Engineer: The target is an ArsR-family transcriptional regulator from Bacillota: MKNPEGLQKLTNEFQECQDVLIAIGDATRQAIMMALIEIGCNEGMRVGEITEKTHLSRPAVSYHLRVLKEANVVTVEKVGTMNFYSINPENTSIKSLQKLINHMNDYIEEYYEPREEGAF

The starting antibody Fv is: VH: QVQLVQSGAEVKKPGASVKVSCKASGYTFTDYDMHWVRQAPGQGLEWVGWIDPYSGKTFYAQKFRGRVTMTRDTSISTAYMELSRLRSDDTAVYYCARNPYPRDDYTDGLGPWGRGTLVTVSS VL: QAVLTQPPSVSGAPGQRVTISCTGSSSFDWKHSHVHWYQQLPGTAPKLLIYENNQRPSGVPDRFSGSKSGTSASLAITGLQAEDEADYYCQSYGPPTDELVFGGGTQLTVL

The two are predicted to dock like this:
């Protein structure tokens, strides 16, 4: 087995990123994320505002926000009975994903090496 | 003070249509989604669909698509559910039920509820 | 399809504790779905008893409580009283149905 330490590291990093990969790998959740990014400020959006901007149903928006929040992609601030959702500014889930992608690229580059032509 | 007052019992023949009403009071009608849930005699609860009274947008359970129409009249704070091509197994109490939170803080629980409208379908 | 399963009946003596379970099927995204509970007294409309797994609406006694873990949710009733004799329903929403779904209901008898 080539580079068993690198393979084990990738395995562990995939497990650490499972929630964020599931959360951002959905087209509906991507539309919600883009709505939150487009607002461009820290005030956040409520479910009804997201519903109007994305043209999704309220049950769908509420459900998808829970998926994104559980993956730490979004955060919620409660003001009285109101919940304001925004992109999580700490970006720890994005940093973990970046680390996985970088190490996966390093593993592929290390594993791929030109073979000299010859008698095998 | 929140009240949902439903129309009276109806008796229909198979193949007919029925339209049940739900008049809301004690809150801003357009701020909350309205659901319809039915219960056949001696049976459990079955979700039929919902309407957003602000926009008129609806979503129906797959079982009822093509037979149910939900509407509202915001001038009298009233929601309607119409079920067509009635069958004997449509005999049930039909409830309207409001979402407990306004449209901007949605949850998928239900309450308060109307008292129900009995629709009997018999030949 | 039904994706929420409840026992058909439970019973308890006055003053005792009972629990009513609600179990989601494997295809239902139980992890991200909320569970709500309803009490239906004989001859009346359902009443919201517990919402979002464990929240009590105003006016619901604290002897009613809800919890959720894994693919299972529970309604607990302590200090059981004769007026608790009713049907109880769990309800949720989530993929793949994109519909509100109710459990089959549980008849509570107070002995």
């Amino acid at each position: 087995m080539k580079n068993p330490e690198g393979l084990q590291k990738l395995t562990n990093e995939f497990q650490e990123c499972q929630d964020v990969l599931i959360a951002i790998g959905d087209a509906t959740r991507q539309a919600i994320m883009m709505a939150l990014i487009e607002i461009g400020c820290n005030e956040g959006m409520r479910v009804g505002e997201i519903t109007e901007k994305t043209h999704l149903s309220r049950p769908a928006v509420s459900y998808h926000l829970r998926v994104l929040k559980e993956a730490n992609v979004v955060t919620v601030e409660k003001v009285g009975t109101m919940n304001f959702y925004s992109i999580n500014p700490e970006n720890t889930s994005i940093k973990s994903l970046q680390k996985l992608i970088n190490h996966m690229n390093d593993y592929i580059e290390e594993y791929y090496e030109p073979r000299e032509e010859g008698a095998f | 003070q929140v009240q949902l007052v439903q129309s009276g019992a109806e008796v229909k023949k198979p193949g007919a249509s029925v339209k049940v009403s739900c008049k809301a009071s004690g809150y801003t009608f357009t701020d909350y989604d309205m659901h319809w849930v039915r219960q056949a005699p001696g049976q459990g609860l079955e979700w039929v669909g919902w309407i957003d009274p602000y926009s008129g947008k609806t979503f129906y359970a797959q079982k009822f698509r093509g037979r149910v129409t939900m509407t509202r009249d915001t001038s009298i704070s009233t929601a309607y559910m119409e079920l067509s091509r009635l069958r004997s197994d449509d005999t049930a109490v039909y409830y309207c039920a409001r979402n407990p939170y306004p449209r901007d803080d949605y949850t998928d629980g239900l309450g308060p509820w109307g008292r129900g409208t009995l629709v009997t379908v018999s030949s | 399809q039904a994706v929420l399963t409840q026992p058909p009946s439970v019973s308890g003596a006055p003053g005792q504790r009972v629990t009513i379970s609600c179990t989601g099927s494997s295809s239902f995204d139980w992890k991200h779905s909320h569970v709500h509970w309803y009490q239906q007294l004989p001859g009346t409309a359902p009443k919201l008893l517990i919402y979002e797994n464990n929240q009590r609406p105003s006016g619901v006694p604290d002897r009613f409580s809800g919890s959720k873990s894994g693919t299972s949710a529970s309604l607990a009733i302590t200090g059981l009283q004769a007026e608790d004799e009713a049907d109880y329903y769990c309800q949720s929403y989530g993929p793949p149905t994109d519909e509100l779904v109710f459990g089959g209901g549980t008849q509570l008898t107070v002995l």

How does it sit?

Analyst: All structures and binding effects here are computed rather than measured, with a model scoring each interface. Numbering is sequential along each chain, and antibody residues are marked heavy or light.

Heavy Asp33 and Asp52 form salt bridges with target Arg58, and heavy Asp105 pairs with target Arg46. The light chain lies along the target helix carrying Pro59, Tyr63, Arg66, Val67 and Glu70.

Engineer: What about light lysine 31 to aspartate with light histidine 32 to tryptophan? The lysine pairs with target Asp19, while the histidine touches target Tyr63 and Val67 and hydrogen-bonds to Glu70.

Analyst: That variant is a poorer predicted binder, so the parent sequence stays. The salt bridge and the Glu70 hydrogen bond disappear, although tryptophan keeps the packing. Either the reversed charge or the larger ring could be responsible.

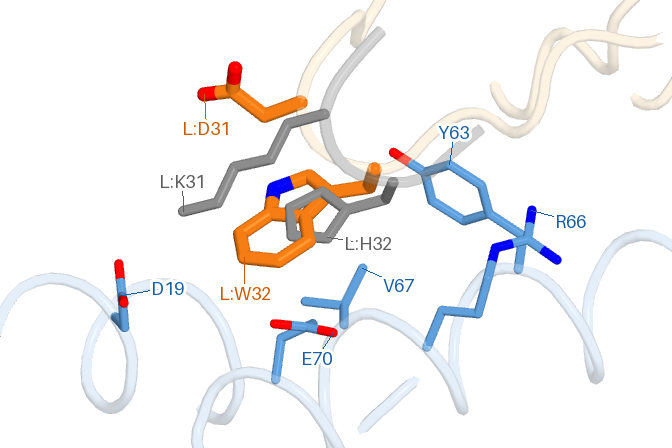
Light lysine 31 to aspartate and histidine 32 to tryptophan, with old side chains gray, new ones orange, and target Asp19, Tyr63, Arg66, Val67 and Glu70 blue. In every panel, a dashed line is a polar contact in that particular model; the text goes by what most predictions agree on, which may be fewer bonds.

Engineer: Light histidine 34 rests against target Arg66. What if it becomes tyrosine?

Analyst: Predicted binding is about the same, and the swap is not kept. Tyrosine also rests on Arg66, which gains a salt bridge to heavy Asp108 without evident benefit.

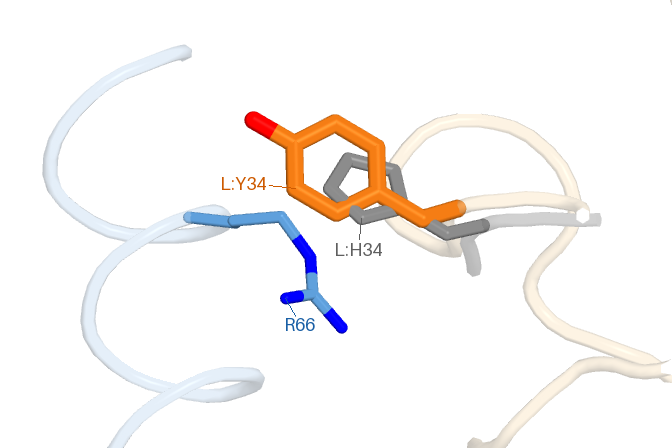
Light histidine 34 to tyrosine, beside target Arg66.

Engineer: And light proline 95 to valine, where the proline touches target Tyr63?

Analyst: It is predicted to be harmless, but offers no gain to carry forward. Valine meets the same ring, suggesting that either small nonpolar side chain serves.

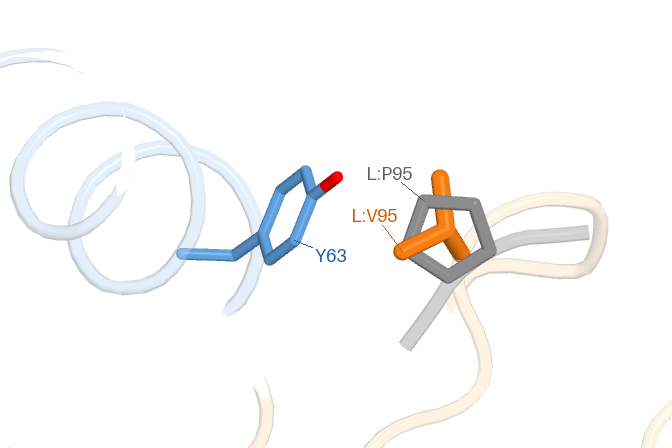
Light proline 95 to valine, beside target Tyr63.

Engineer: Take heavy aspartate 33 to tryptophan with light histidine 32 to proline. The aspartate pairs with target Arg58, and the histidine lies along the target helix.

Analyst: The variant is level with the parent sequence, which stands. Tryptophan covers target Arg58 and Pro59, while proline touches target Tyr63, Arg66 and Val67. New packing may offset the lost polar contacts, but the swaps cannot be judged separately.

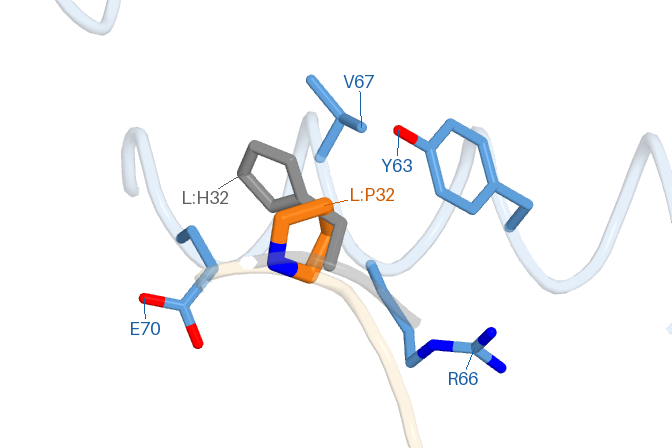
Light histidine 32 to proline, with target Tyr63, Arg66, Val67 and Glu70.

Engineer: What about heavy lysine 57 to alanine plus light histidine 34 to tyrosine? The lysine only grazes target His55, Leu56 and Ser57, and the histidine meets target Arg66.

Analyst: Predicted binding hardly moves, so neither is retained. Alanine makes no lasting contact and tyrosine stays against Arg66. The lysine probably contributes little.

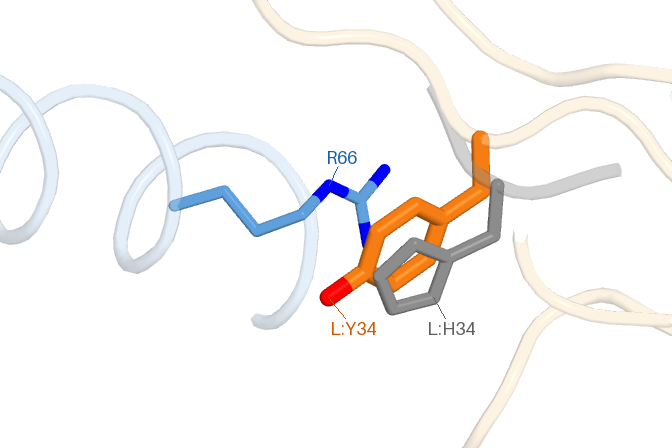
Light histidine 34 to tyrosine, with target Arg66.

Engineer: Heavy tyrosine 106 lies against target Arg58 and Pro59. How does a swap to isoleucine fare?

Analyst: It is equivalent by the score, and tyrosine stays. Isoleucine touches target Ser62 and Tyr85 instead. Heavy Asp52 loses its bridge to Arg58, while heavy Trp50 and Phe59 gain contacts, so a shifted pose may compensate.

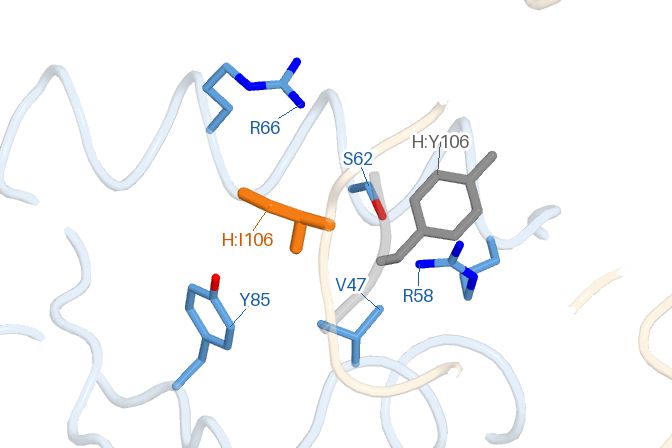
Heavy tyrosine 106 to isoleucine, with the old binder overlaid on the new pose, near target Arg58, Ser62 and Tyr85.

Engineer: Consider heavy aspartate 104 to lysine with light histidine 32 to tryptophan. The aspartate leans on target Arg46, the histidine on target Tyr63, Val67 and Glu70.

Analyst: Predicted binding is weaker, and both are dropped. Lysine gains backbone hydrogen bonds to target Val47 and Gly48 but puts a positive charge beside Arg46. Tryptophan additionally reaches target Ile22. Repulsion could contribute, though both variants with this tryptophan fall behind, making its bulk a suspect too.

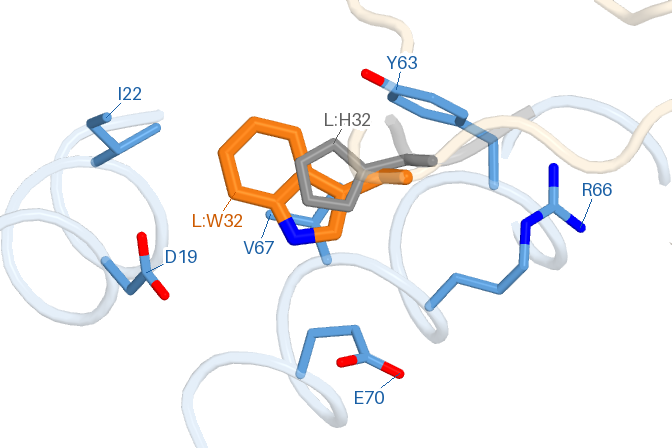
Light histidine 32 to tryptophan, among target Ile22, Tyr63, Arg66, Val67 and Glu70.

Engineer: What of heavy arginine 103 to threonine and heavy aspartate 105 to glutamate? The arginine pairs with target Glu52 and lies against target Arg58, while the aspartate pairs with target Arg46.

Analyst: Together they are predicted to be neutral, leaving the parent sequence in place. Threonine still touches Arg58, and glutamate switches to target Lys78. Relieving repulsion between the arginines may balance losing the Glu52 bridge.

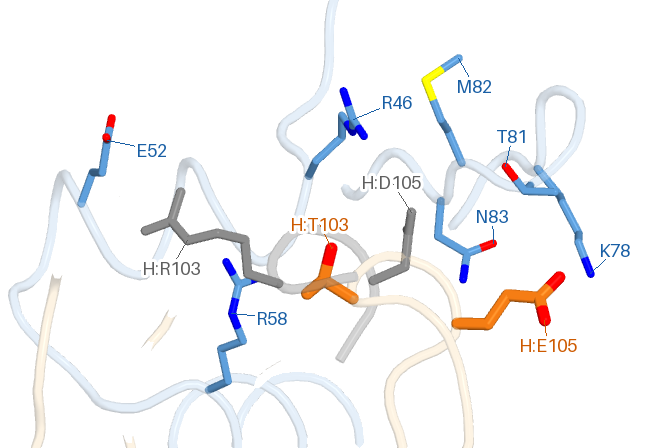
Heavy arginine 103 to threonine and aspartate 105 to glutamate, with target Arg46, Glu52, Arg58 and Lys78.

Engineer: And heavy aspartate 104 to tyrosine, at its contact with target Arg46?

Analyst: It ties by the score and is not adopted. Tyrosine spreads across target Arg46, Gly48 and Glu49, with backbone hydrogen bonds to Val47 and Gly48. An acid seems unnecessary here, and extra contact need not help.

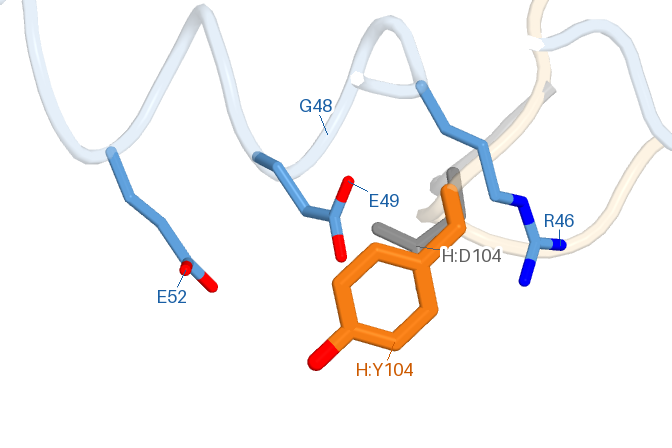
Heavy aspartate 104 to tyrosine, near target Arg46, Gly48 and Glu49.

Engineer: How about heavy leucine 110 to phenylalanine with light histidine 34 to leucine? The heavy residue has no stable target contact, and the histidine touches target Arg66.

Analyst: This is a better predicted binder and becomes the parent sequence. Light Leu34 still meets Arg66, heavy Phe110 stays off the target, and heavy Phe59 gains contact with target Ser57. Leucine may suit the arginine's hydrocarbon stem, or phenylalanine may support its loop, but neither swap is isolated.

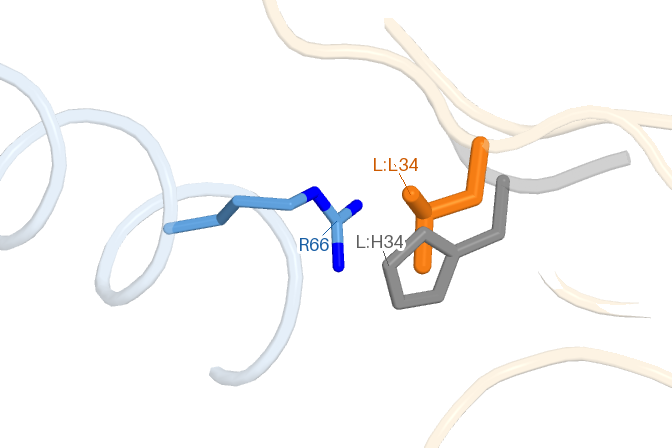
Light histidine 34 to leucine, beside target Arg66.

Engineer: Heavy aspartate 105 now pairs with target Arg46, touches Met82 and hydrogen-bonds to the Asn83 backbone. What does a swap to phenylalanine do?

Analyst: Predicted binding is essentially unchanged, so aspartate remains. The ring settles against target Lys78, Thr81 and Asn83, perhaps trading polar bonds for comparable packing.

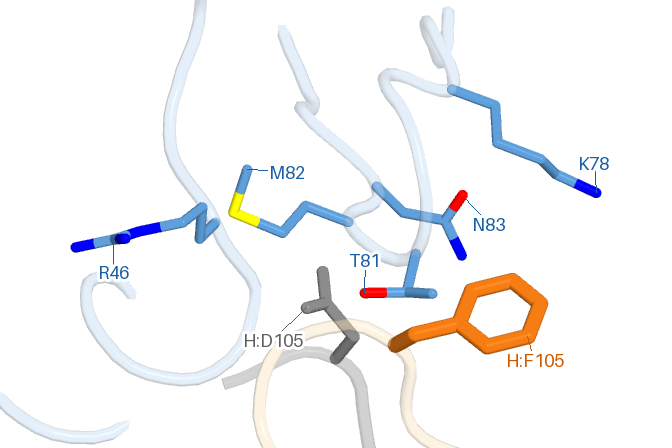
Heavy aspartate 105 to phenylalanine, with target Arg46, Lys78, Thr81, Met82 and Asn83.

Engineer: And heavy proline 100 to threonine? The proline makes no consistent contact with the target.

Analyst: The swap is predicted to be helpful and is carried forward. Threonine also stays off the target, but heavy Tyr106 gains contact with target Val47 and a backbone hydrogen bond to Ser62, while some contacts at target Ser57 and Pro59 go. Removing proline's backbone constraint may let the loop sit better.

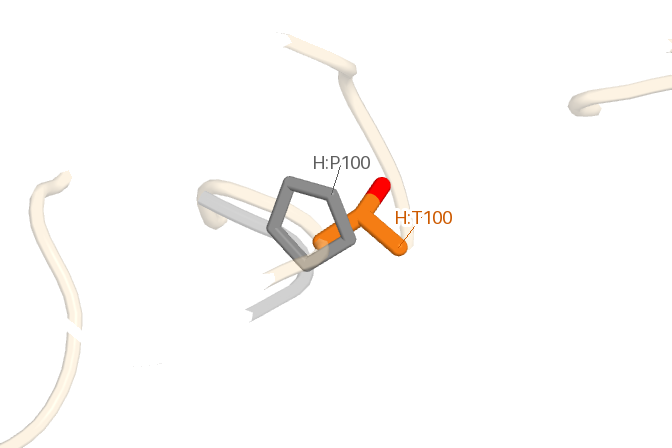
Heavy proline 100 to threonine, with no target residue close enough to draw.

Engineer: What about heavy aspartate 52 to asparagine? The aspartate touches target Arg58 and forms a salt bridge with it.

Analyst: Predicted binding is far weaker, and the parent sequence stands. Asparagine merely brushes target Glu52. Heavy Asp33 also loses its bridge to Arg58, which now bonds to the backbone of heavy Pro102 and Arg103. Since asparagine is similar in size but neutral, the charge probably helps position that arginine.

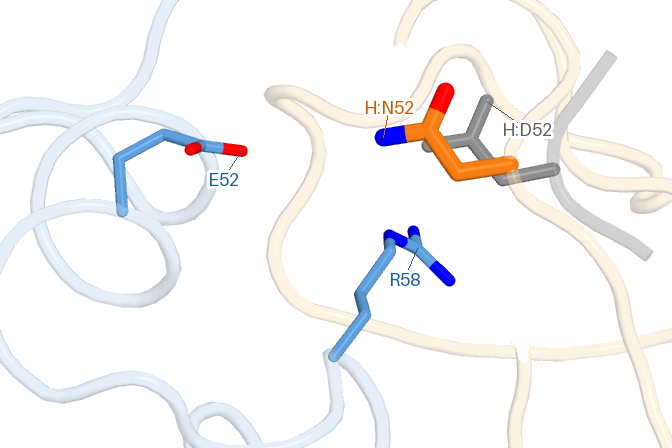
Heavy aspartate 52 to asparagine, with target Glu52 and Arg58.

Engineer: Heavy aspartate 31 has no lasting target contact. What if it becomes serine?

Analyst: It is predicted to make no real difference and is left out. Serine finds no partner either, so this charge appears dispensable.

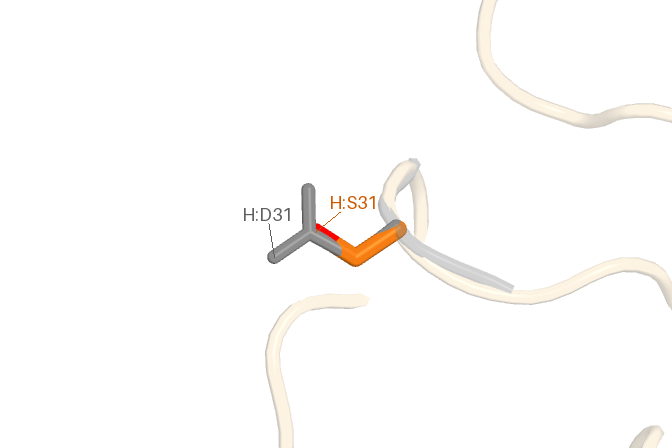
Heavy aspartate 31 to serine, with no target residue near enough to show.

Engineer: And light glycine 94 to aspartate, another position without stable target contact?

Analyst: That variant is superior by the score and becomes the parent sequence. Aspartate does not engage the target, so the contacts do not explain the gain. It might stiffen the loop or complement the nearby positive surface.

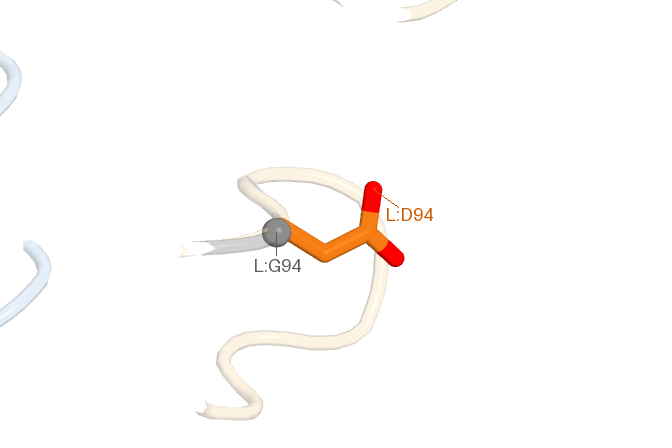
Light glycine 94 to aspartate, with no target residue within drawing range.

Engineer: What about heavy aspartate 52 to glutamate with light proline 95 to valine? They meet target Arg58 and Tyr63, respectively.

Analyst: It is a much poorer predicted binder and is set aside. Glutamate keeps the salt bridge and valine keeps the Tyr63 contact, though heavy Asp104 loses a backbone hydrogen bond to target Gly48. Valine alone is neutral in an earlier parent sequence, so glutamate's extra length is the likelier cause, though unproven.

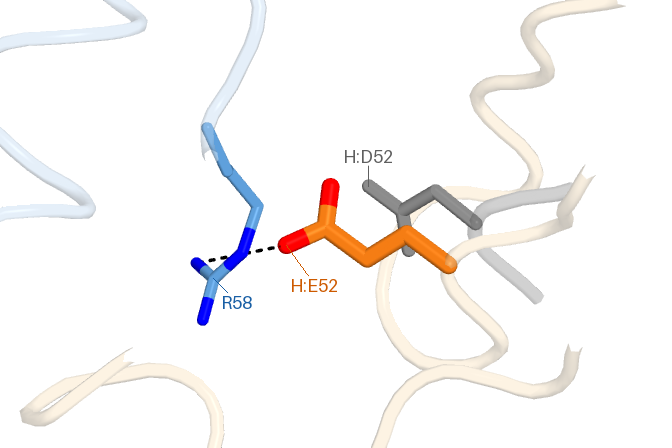
Heavy aspartate 52 to glutamate, beside target Arg58.

Engineer: Which design comes out best overall?

Analyst: It combines heavy leucine 110 to phenylalanine, heavy proline 100 to threonine, light histidine 34 to leucine and light glycine 94 to aspartate. Its predicted binding is far stronger than the start's, with a confidently modelled interface. The sequence is: VH: QVQLVQSGAEVKKPGASVKVSCKASGYTFTDYDMHWVRQAPGQGLEWVGWIDPYSGKTFYAQKFRGRVTMTRDTSISTAYMELSRLRSDDTAVYYCARNTYPRDDYTDGFGPWGRGTLVTVSS VL: QAVLTQPPSVSGAPGQRVTISCTGSSSFDWKHSLVHWYQQLPGTAPKLLIYENNQRPSGVPDRFSGSKSGTSASLAITGLQAEDEADYYCQSYDPPTDELVFGGGTQLTVL

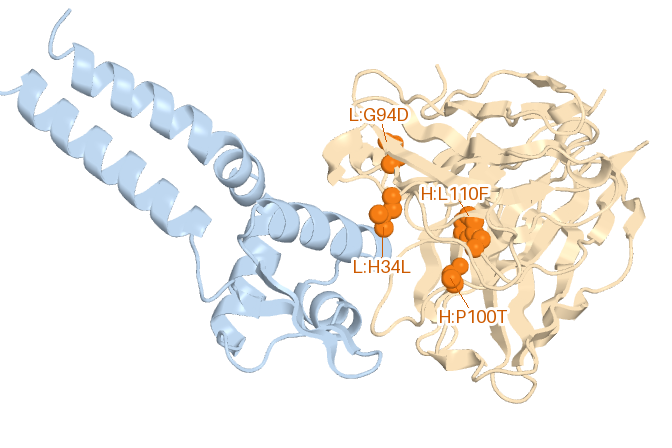
The final complex, with the target pale blue, the binder pale orange and side chains that differ from the start as orange spheres.

Engineer: So what does this target want from a binder?

Analyst: The predictions favor acids around target Arg58, above all a short aspartate at heavy 52. Heavy 104 to 106 cover the region around target Arg46 and Arg58 and tolerate some quite different side chains. Light Tyr93 and a small nonpolar residue at light 95 meet target Tyr63, while light Leu34 meets target Arg66. The predicted gains largely involve positions off the target, favoring heavy Thr100, light Asp94, and heavy Phe110 together with light Leu34.

The predictions argue against neutralizing heavy Asp52, and probably against lengthening it. Less certainly, because these swaps come in pairs, they disfavor tryptophan at light 32, an acid at light 31 near target Asp19, and a positive charge at heavy 104 beside target Arg46.